# Designing a minibinder for a hemerythrin-like domain-containing protein

The target is a hemerythrin-like domain-containing protein from unclassified Betaproteobacteria.

Target sequence: MELKTPTPLKSEHQALYAEINQAAKLQDRTGKATRLVARLIERHFAKEEEFALPPLGLLPALAQGTIEPGMAAAITMAARLHDELPDLLAEQRVIVAALEELMAAAESEGHAELVGFAEKLMLHEEIEQQVSYPTAILIGKYLQLRLKT

Starting binder: RRRRRRRRRLPRAQAFVAYLLDKIISRNDDDDDDDDGDDDDDIDVAIPRFFRAVELLLERRASREEA

Predicted complex (target, then binder):
């Protein structure tokens, strides 16, 4: 079974990345901050889509009580997520620090829309920390129990 | 206060995941004694219900981000 990041989550990543890149053309302090954030989330989102988010694609089936042998592919991804969680959380702390600089620059230079963007991306990161990552790890452990692998 | 508690409600999912993980680990460590079924029934109901709740949360968040 090939697991892919759920379309709504991948679309969210694509939208956030597109929004920040529109502001990357600015030639002020805000523009410099947006280019840093864009670089950071490009790398971070790619890692998440490689192994952290694909297990969440099983949620509809698992929510209905469906367990299939092909779901075992999620166990490997979730185990990698569990092992690399400290690194992912460290990356998110760097992203949050960059967003704090973006907010300061945007407030100083009158880019109110980018203050709102930074808050939106901070919330995105917090939901991953509090919900998405723990749930993906739980999926892996639950499948280990149910598939006894 | 309630406003500070509102922010900390996002950690509520983490705490519940930790609780569910503990029940899974206890079941795996204990033995193959599935005797009482009550704990097994709780896991077999609680975990899919949690997955459904997360599914709905992530769908709603993604929809709002697109708007």
């Amino acid at each position: 079974m090939e697991l892919k990041t759920p379309t709504p989550l991948k679309s969210e990543h694509q939208a956030l990345y597109a929004e920040i890149n529109q502001a990357a053309k600015l030639q002020d302090r805000t523009g410099k901050a947006t280019r840093l954030v864009a670089r950071l989330i490009e790398r971070h989102f790619a890692k998440e889509e490689e192994f952290a988010l694909p297990p969440l694609g099983l949620l509809p089936a698992l929510a209905q009580g469906t367990i299939e042998p092909g779901m075992a592919a999620a166990i490997t991804m979730a185990a990698r997520l569990h092992d690399e969680l400290p690194d992912l959380l460290a990356e998110q702390r760097v992203i949050v620090a960059a967003l704090e600089e973006l907010m300061a620059a945007a407030e100083s230079e009158g880019h109110a829309e980018l203050v709102g963007f930074a808050e939106k991306l901070m919330l995105h990161e917090e939901i991953e920390q509090q919900v998405s990552y723990p749930t993906a790890i739980l999926i892996g452990k639950y499948l280990q129990l149910r598939l006894k692998t | 206060r309630r406003r500070r508690r509102r922010r900390r409600r996002l950690p509520r999912a983490q705490a519940f995941v930790a609780y569910l993980l503990d029940k899974i680990i206890s079941r795996n460590d204990d033995d193959d004694d599935d005797d009482d079924g009550d704990d097994d029934d709780d896991i077999d109901v609680a975990i899919p219900r949690f997955f459904r709740a997360v599914e709905l949360l992530l769908e709603r968040r993604a929809s709002r981000e697109e708007a």

Every structure and binding verdict here comes from a computed prediction, with nothing measured.

## D44I, P48R and L58F

Q: What do you predict D44I, P48R and L58F do to target engagement?

A: Probably stronger engagement, so this mutant becomes the baseline. All three sit in the binder's second helix. I44 rests against target Y142 and R146, which aspartate only grazed. Where proline touched target A63, R48 hydrogen-bonds to the backbone of A63 and Q64 and contacts G65. F58 settles among target L9, L56, L59 and S132, plausibly filling a mostly hydrophobic space that leucine hardly reached. No substitution can claim the gain alone.

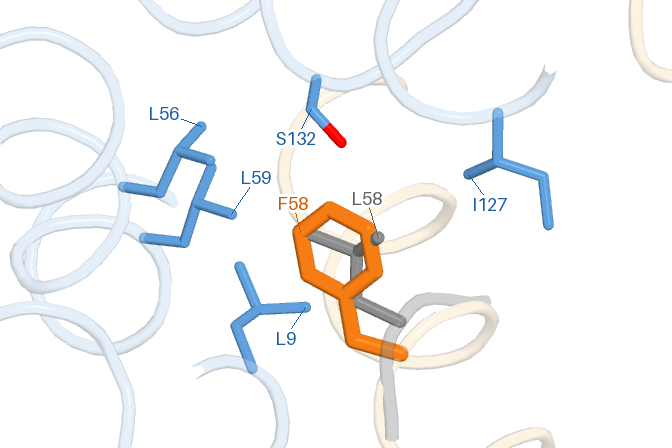
L58F beside target L9, L56, L59, I127 and S132, with the old side chain gray, the new one orange and target residues blue. Here and below, any dashes link polar atoms that lie close in one sampled model; the text counts only contacts that most of the models share.

## R27I, F51D and F58L

Q: Should R27I, F51D and F58L go into affinity maturation?

A: No; they seem to undermine binding severely, and the model cannot place the mutant reliably. R27, in the binder's first helix, lay against target L145, while F58L undoes an earlier substitution. F51D is the leading suspect, though untested alone: it puts a charge where a ring nestled among target L59, L62, A63, T135, L138, I139 and Y142.

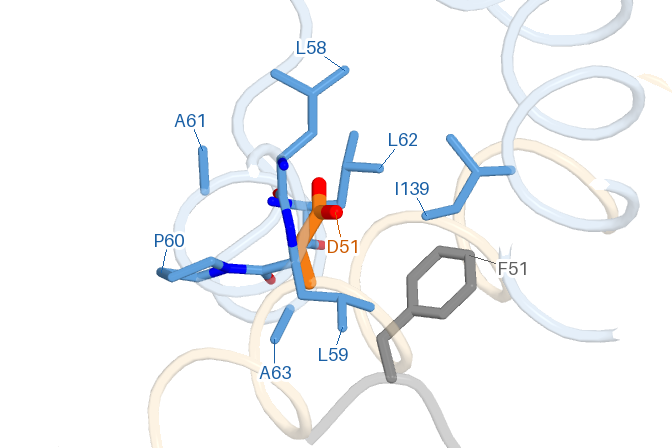
F51D overlaid on the earlier pose, near target L59, L62, A63 and I139.

## V17W, I24Y and V54H

Q: Could you check whether V17W, I24Y and V54H give the target a stronger partner?

A: No, a far weaker one is predicted, with no dependable bound structure. Binder V17 met target P134 and L138, I24 met K141 and Y142, and V54 met L59, V131 and T135. Each compact aliphatic side chain becomes a bulkier ring, so crowding is a reasonable guess.

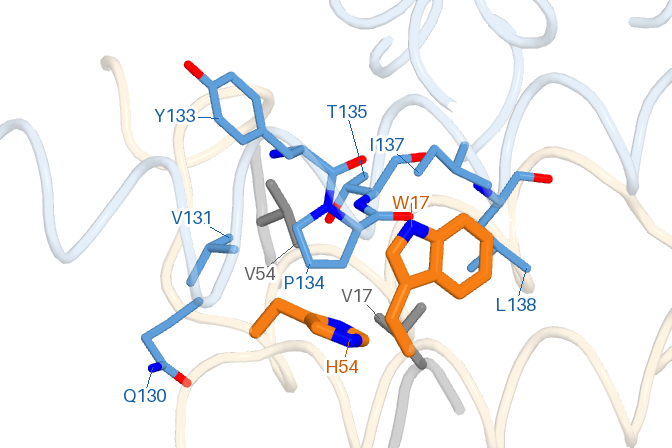
V17W and V54H overlaid on the earlier pose, near target V131, P134, T135 and L138.

## Q14S

Q: Does the Q14S mutant hold onto the target as well as before?

A: Yes, about as well in the prediction, and the baseline keeps Q14. Serine preserves this first-helix contact with target Q130 and adds a hydrogen bond to it. That brings no evident gain, perhaps because water competes for the same polar groups.

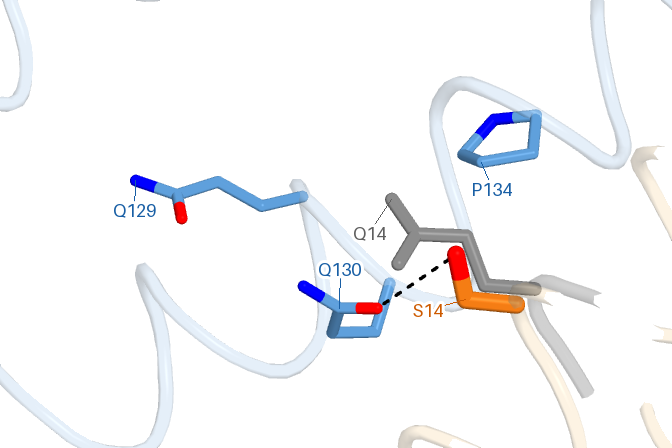
Q14S beside target Q129, Q130 and P134.

## Q14L, L57Q and F58Y

Q: What happens to binding when the binder carries Q14L, L57Q and F58Y?

A: Binding probably deteriorates sharply, and the mutant's placement becomes uncertain. Q14L removes a polar neighbour of target Q130, L57Q puts an amide against target V131, and F58Y adds a hydroxyl among the target's leucines. Mismatched polarity could explain the loss, but we cannot say at which position.

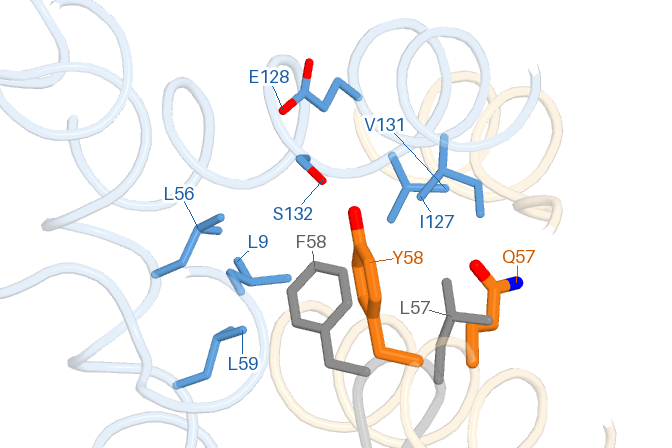
F58Y and L57Q overlaid on the earlier pose, near target L9, L56, L59 and V131.

## R3V

Q: What consequence do you predict for R3V?

A: Probably no change in engagement, so R3 stays. Neither side chain makes a lasting target contact from this position at the start of the first helix. Binder L10 loses its contact with target Q130, at no apparent cost.

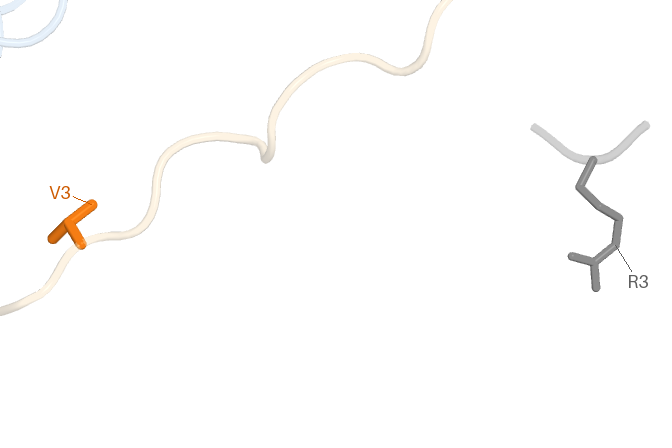
R3V with the old binder overlaid on the new pose and no target residue close enough to draw.

## L10Y, A13N and L21K

Q: Do L10Y, A13N and L21K belong in the maturation round?

A: No; predicted binding falls steeply, leaving no trustworthy arrangement. In the binder's first helix, L10 touched target Q130, A13 skimmed Q130 and V131, and L21 lay against L138 and K141. Lysine at 21 would bring positive charge beside a leucine and another lysine, although added bulk at 10 or 13 might also be responsible.

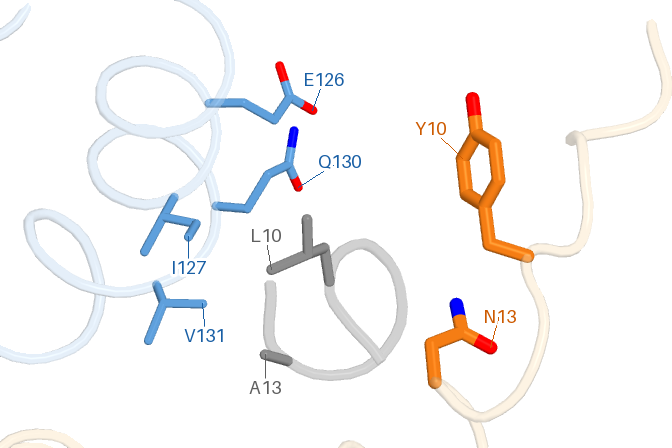
L10Y and A13N overlaid on the earlier pose, near target E126, I127, Q130 and V131.

## I47V

Q: Does I47V give the target a stronger partner than the baseline?

A: Yes, a stronger predicted partner, and our new baseline. Valine keeps the second helix's contact with target Y142. The gains appear elsewhere: binder N28 now touches target Q144 and hydrogen-bonds to the backbone of L145. The smaller side chain may let the helices seat slightly differently.

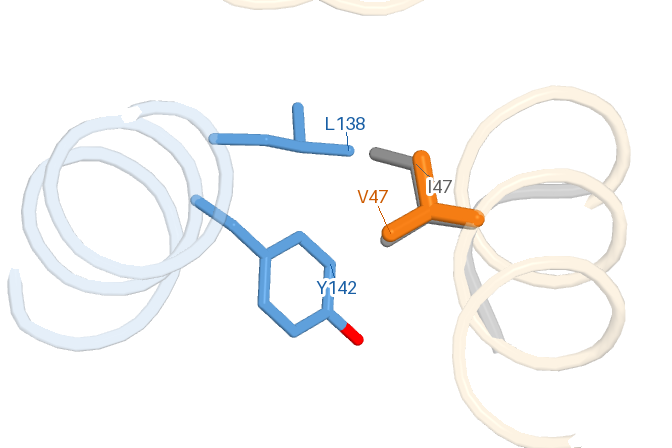
I47V beside target L138 and Y142.

## R27E

Q: With R27E, does the binder hold on as well as before?

A: No, it is expected to hold on less well, so R27 stays. Arginine lay along target L145, which the shorter, acidic glutamate scarcely reaches. Neighbouring binder N28 also loses its contact with target Q144 and its hydrogen bonds to the K141 and L145 backbone. Arginine's long stem may help secure this end of the first helix.

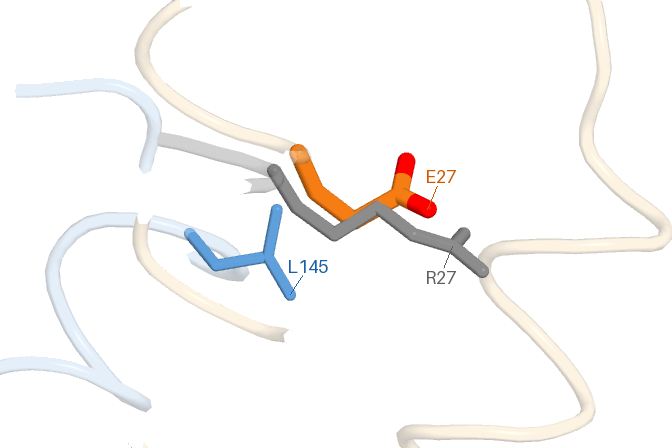
R27E beside target L145.

## N28I, D40Y and E65M

Q: What happens to binding with N28I, D40Y and E65M?

A: Binding probably improves, and all three join the baseline. Binder I28 gives up asparagine's hydrogen bonds but stays against target Q144 and L145. Y40 reaches L145 from the second helix, where aspartate had no steady contact. M65 meets target E12, whereas glutamate only brushed A15. Binder L21 lets go of target I137. More nonpolar coverage, and one less negative charge near E12, may outweigh those losses, but the contributions cannot be separated.

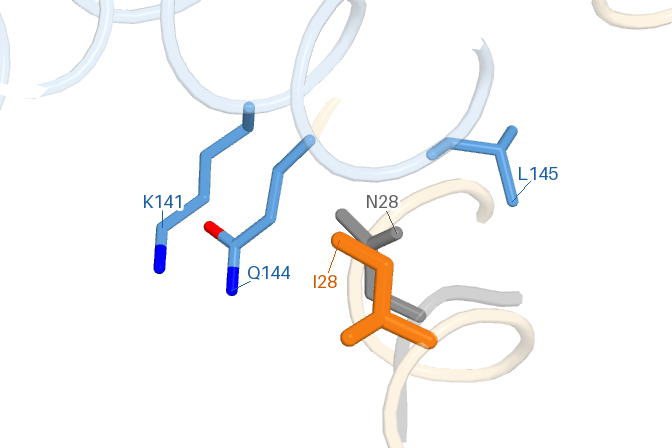
N28I beside target K141, Q144 and L145.

## L20F, F50R and R61V

Q: How do you predict L20F, F50R and R61V affect engagement?

A: Probably much weaker engagement, with no convincing complex. Binder L20 and F50, one from each helix, both covered target L138, and F50 also met T135. The substitutions bring extra bulk and a charge to that largely nonpolar patch. R61V meanwhile removes a salt bridge to target E12 and arginine's contact with I127. This mutant cannot tell us which matters most.

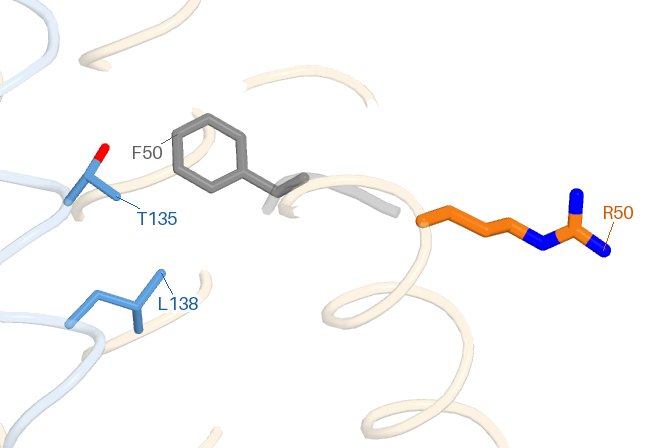
F50R overlaid on the earlier pose, near target T135 and L138.

## P11R

Q: Should P11R go into affinity maturation?

A: Yes; it is predicted to boost binding, and it enters the baseline. Arginine, like proline, only grazes target Q130. Elsewhere, binder R3 forms a salt bridge with target E119, R6 meets L123, and L21 regains I137. Proline disrupts helical hydrogen bonding, so replacing it may let the start of the first helix lie along the target.

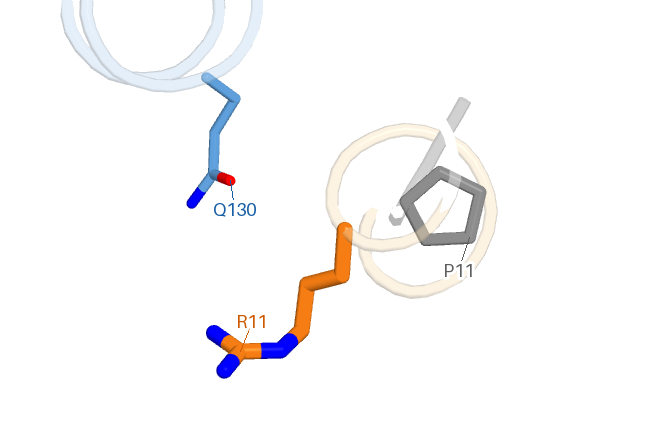
P11R beside target Q130.

## R27S

Q: Would you check whether R27S makes a stronger partner?

A: No, a much weaker one by prediction, and the model no longer settles on a binding arrangement. Serine is probably too short to cover target L145 as arginine did. That fits the milder loss with glutamate, though one contact hardly explains so large a drop.

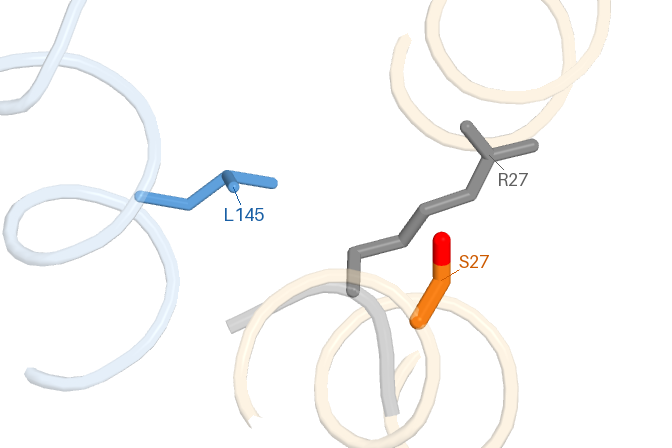
R27S overlaid on the earlier pose, near target L145.

## D36S

Q: Does the D36S mutant still hold on as well?

A: Yes, just as well as far as the model can tell, and D36 stays. Neither residue engages the target steadily from this part of the second helix, so removing the charge appears to matter little.

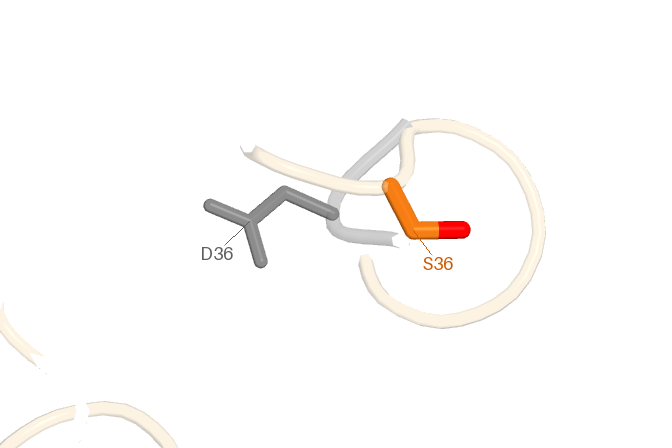
D36S, with no target residue close enough to draw.

## R6I, R27S and S63R

Q: What becomes of binding with R6I, R27S and S63R?

A: It probably deteriorates badly, with no reliable placement. Binder R6 touched target L123 and R27 touched L145, while S63 had no steady partner. R27S alone already produces such a loss, so we learn little about the other two.

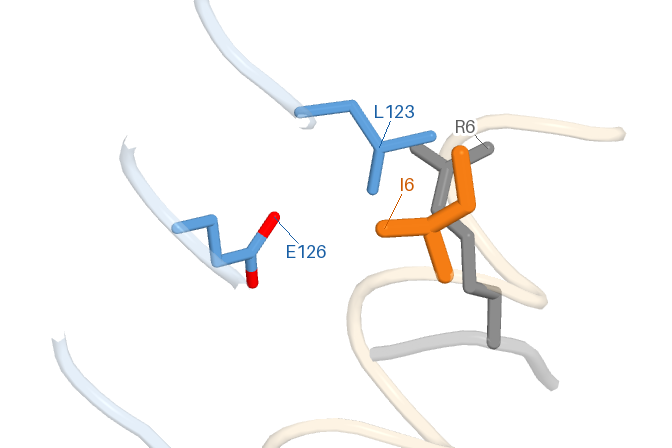
R6I overlaid on the earlier pose, near target L123 and E126.

## L10A

Q: What do you predict for engagement with L10A?

A: Probably weaker engagement, so L10 stays. In the current baseline, this first-helix leucine lies against target E126 and I127. Alanine touches Q130 instead, and binder R7 picks up E126. A methyl group apparently cannot replace leucine's hydrophobic contact with I127.

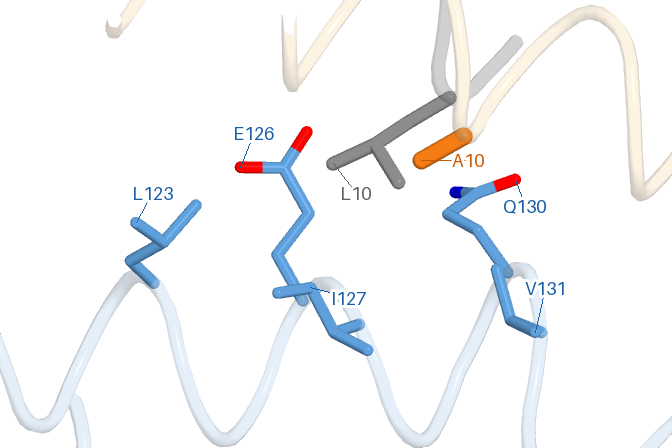
L10A beside target L123, E126, I127, Q130 and V131.

## I24V

Q: Should I24V go into the maturation round?

A: Optional; predicted binding seems unaffected, and I24 is retained. Valine keeps contact with target K141 and L145 and exchanges Y142 for L138. Either branched hydrophobic side chain seems to suit this first-helix position.

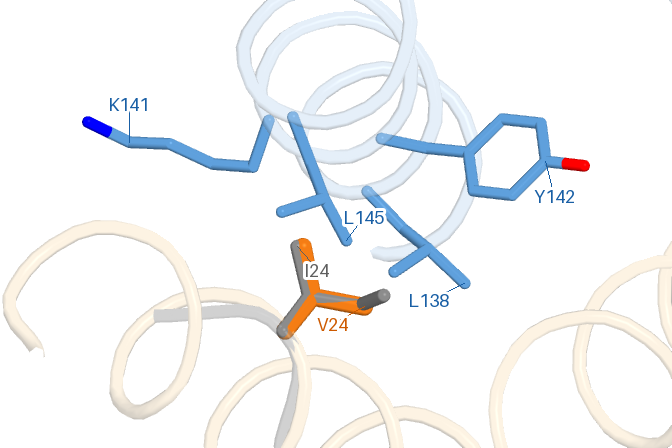
I24V beside target L138, K141, Y142 and L145.

## R61V

Q: Does R61V offer the target a stronger partner?

A: No, an equivalent one is predicted, so R61 remains. Valine touches target E12 but loses the salt bridge and the contacts with L123 and I127, which therefore look dispensable. This points to L20F, F50R or both in the earlier triple mutant, although the baseline has since changed.

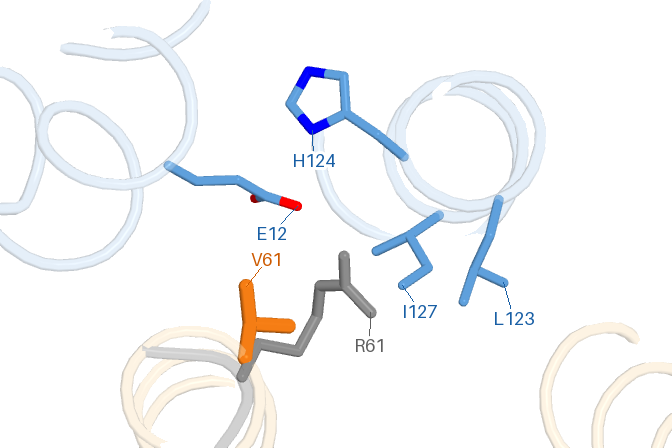
R61V beside target E12, L123, H124 and I127.

## The final design

The best design carries P11R, N28I, D40Y, D44I, I47V, P48R, L58F and E65M. It is predicted to bind far better than the starting binder, with a confidently modelled interface.

Final binder: RRRRRRRRRLRRAQAFVAYLLDKIISRIDDDDDDDDGDDYDDIIVAVRRFFRAVELLFERRASRMEA

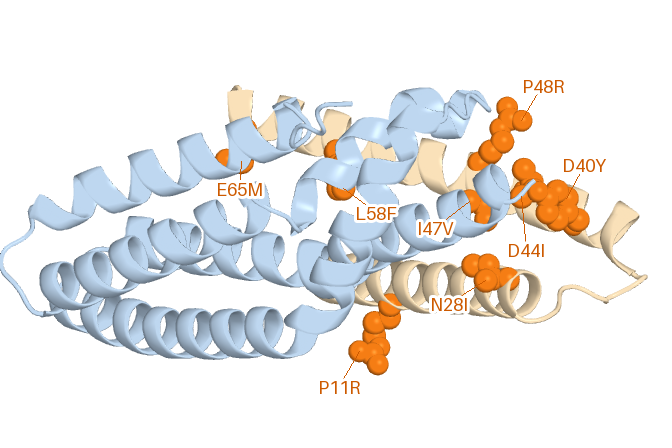
The final complex, with the target pale blue, the binder pale orange and side chains that differ from the start as orange spheres.

## What this target wants

The predictions favor a hydrophobic face spread across both binder helices. F51, V54, L57 and F58 cover the surface around target L59, V131 and T135, while V17, L20, L21 and F50 surround target L138. Mutants bringing charge, polarity or larger rings to these positions fare badly, though always with several substitutions at once.

Single substitutions favor leucine over alanine at binder position 10, arginine over proline at 11, arginine over glutamate or serine at 27, and valine over isoleucine at 47. Position 24 accepts isoleucine or valine. Nonpolar contacts from I28, Y40, I44 and M65, and the hydrogen bonds from R48 to the target backbone, are supported only as parts of combinations.

Binder positions 14, 36 and 61 tolerate the single changes tried, so an individual hydrogen bond or salt bridge need not raise predicted affinity. Above all, the predictions favor keeping the hydrophobic centre intact and avoiding shorter replacements for L10 and R27.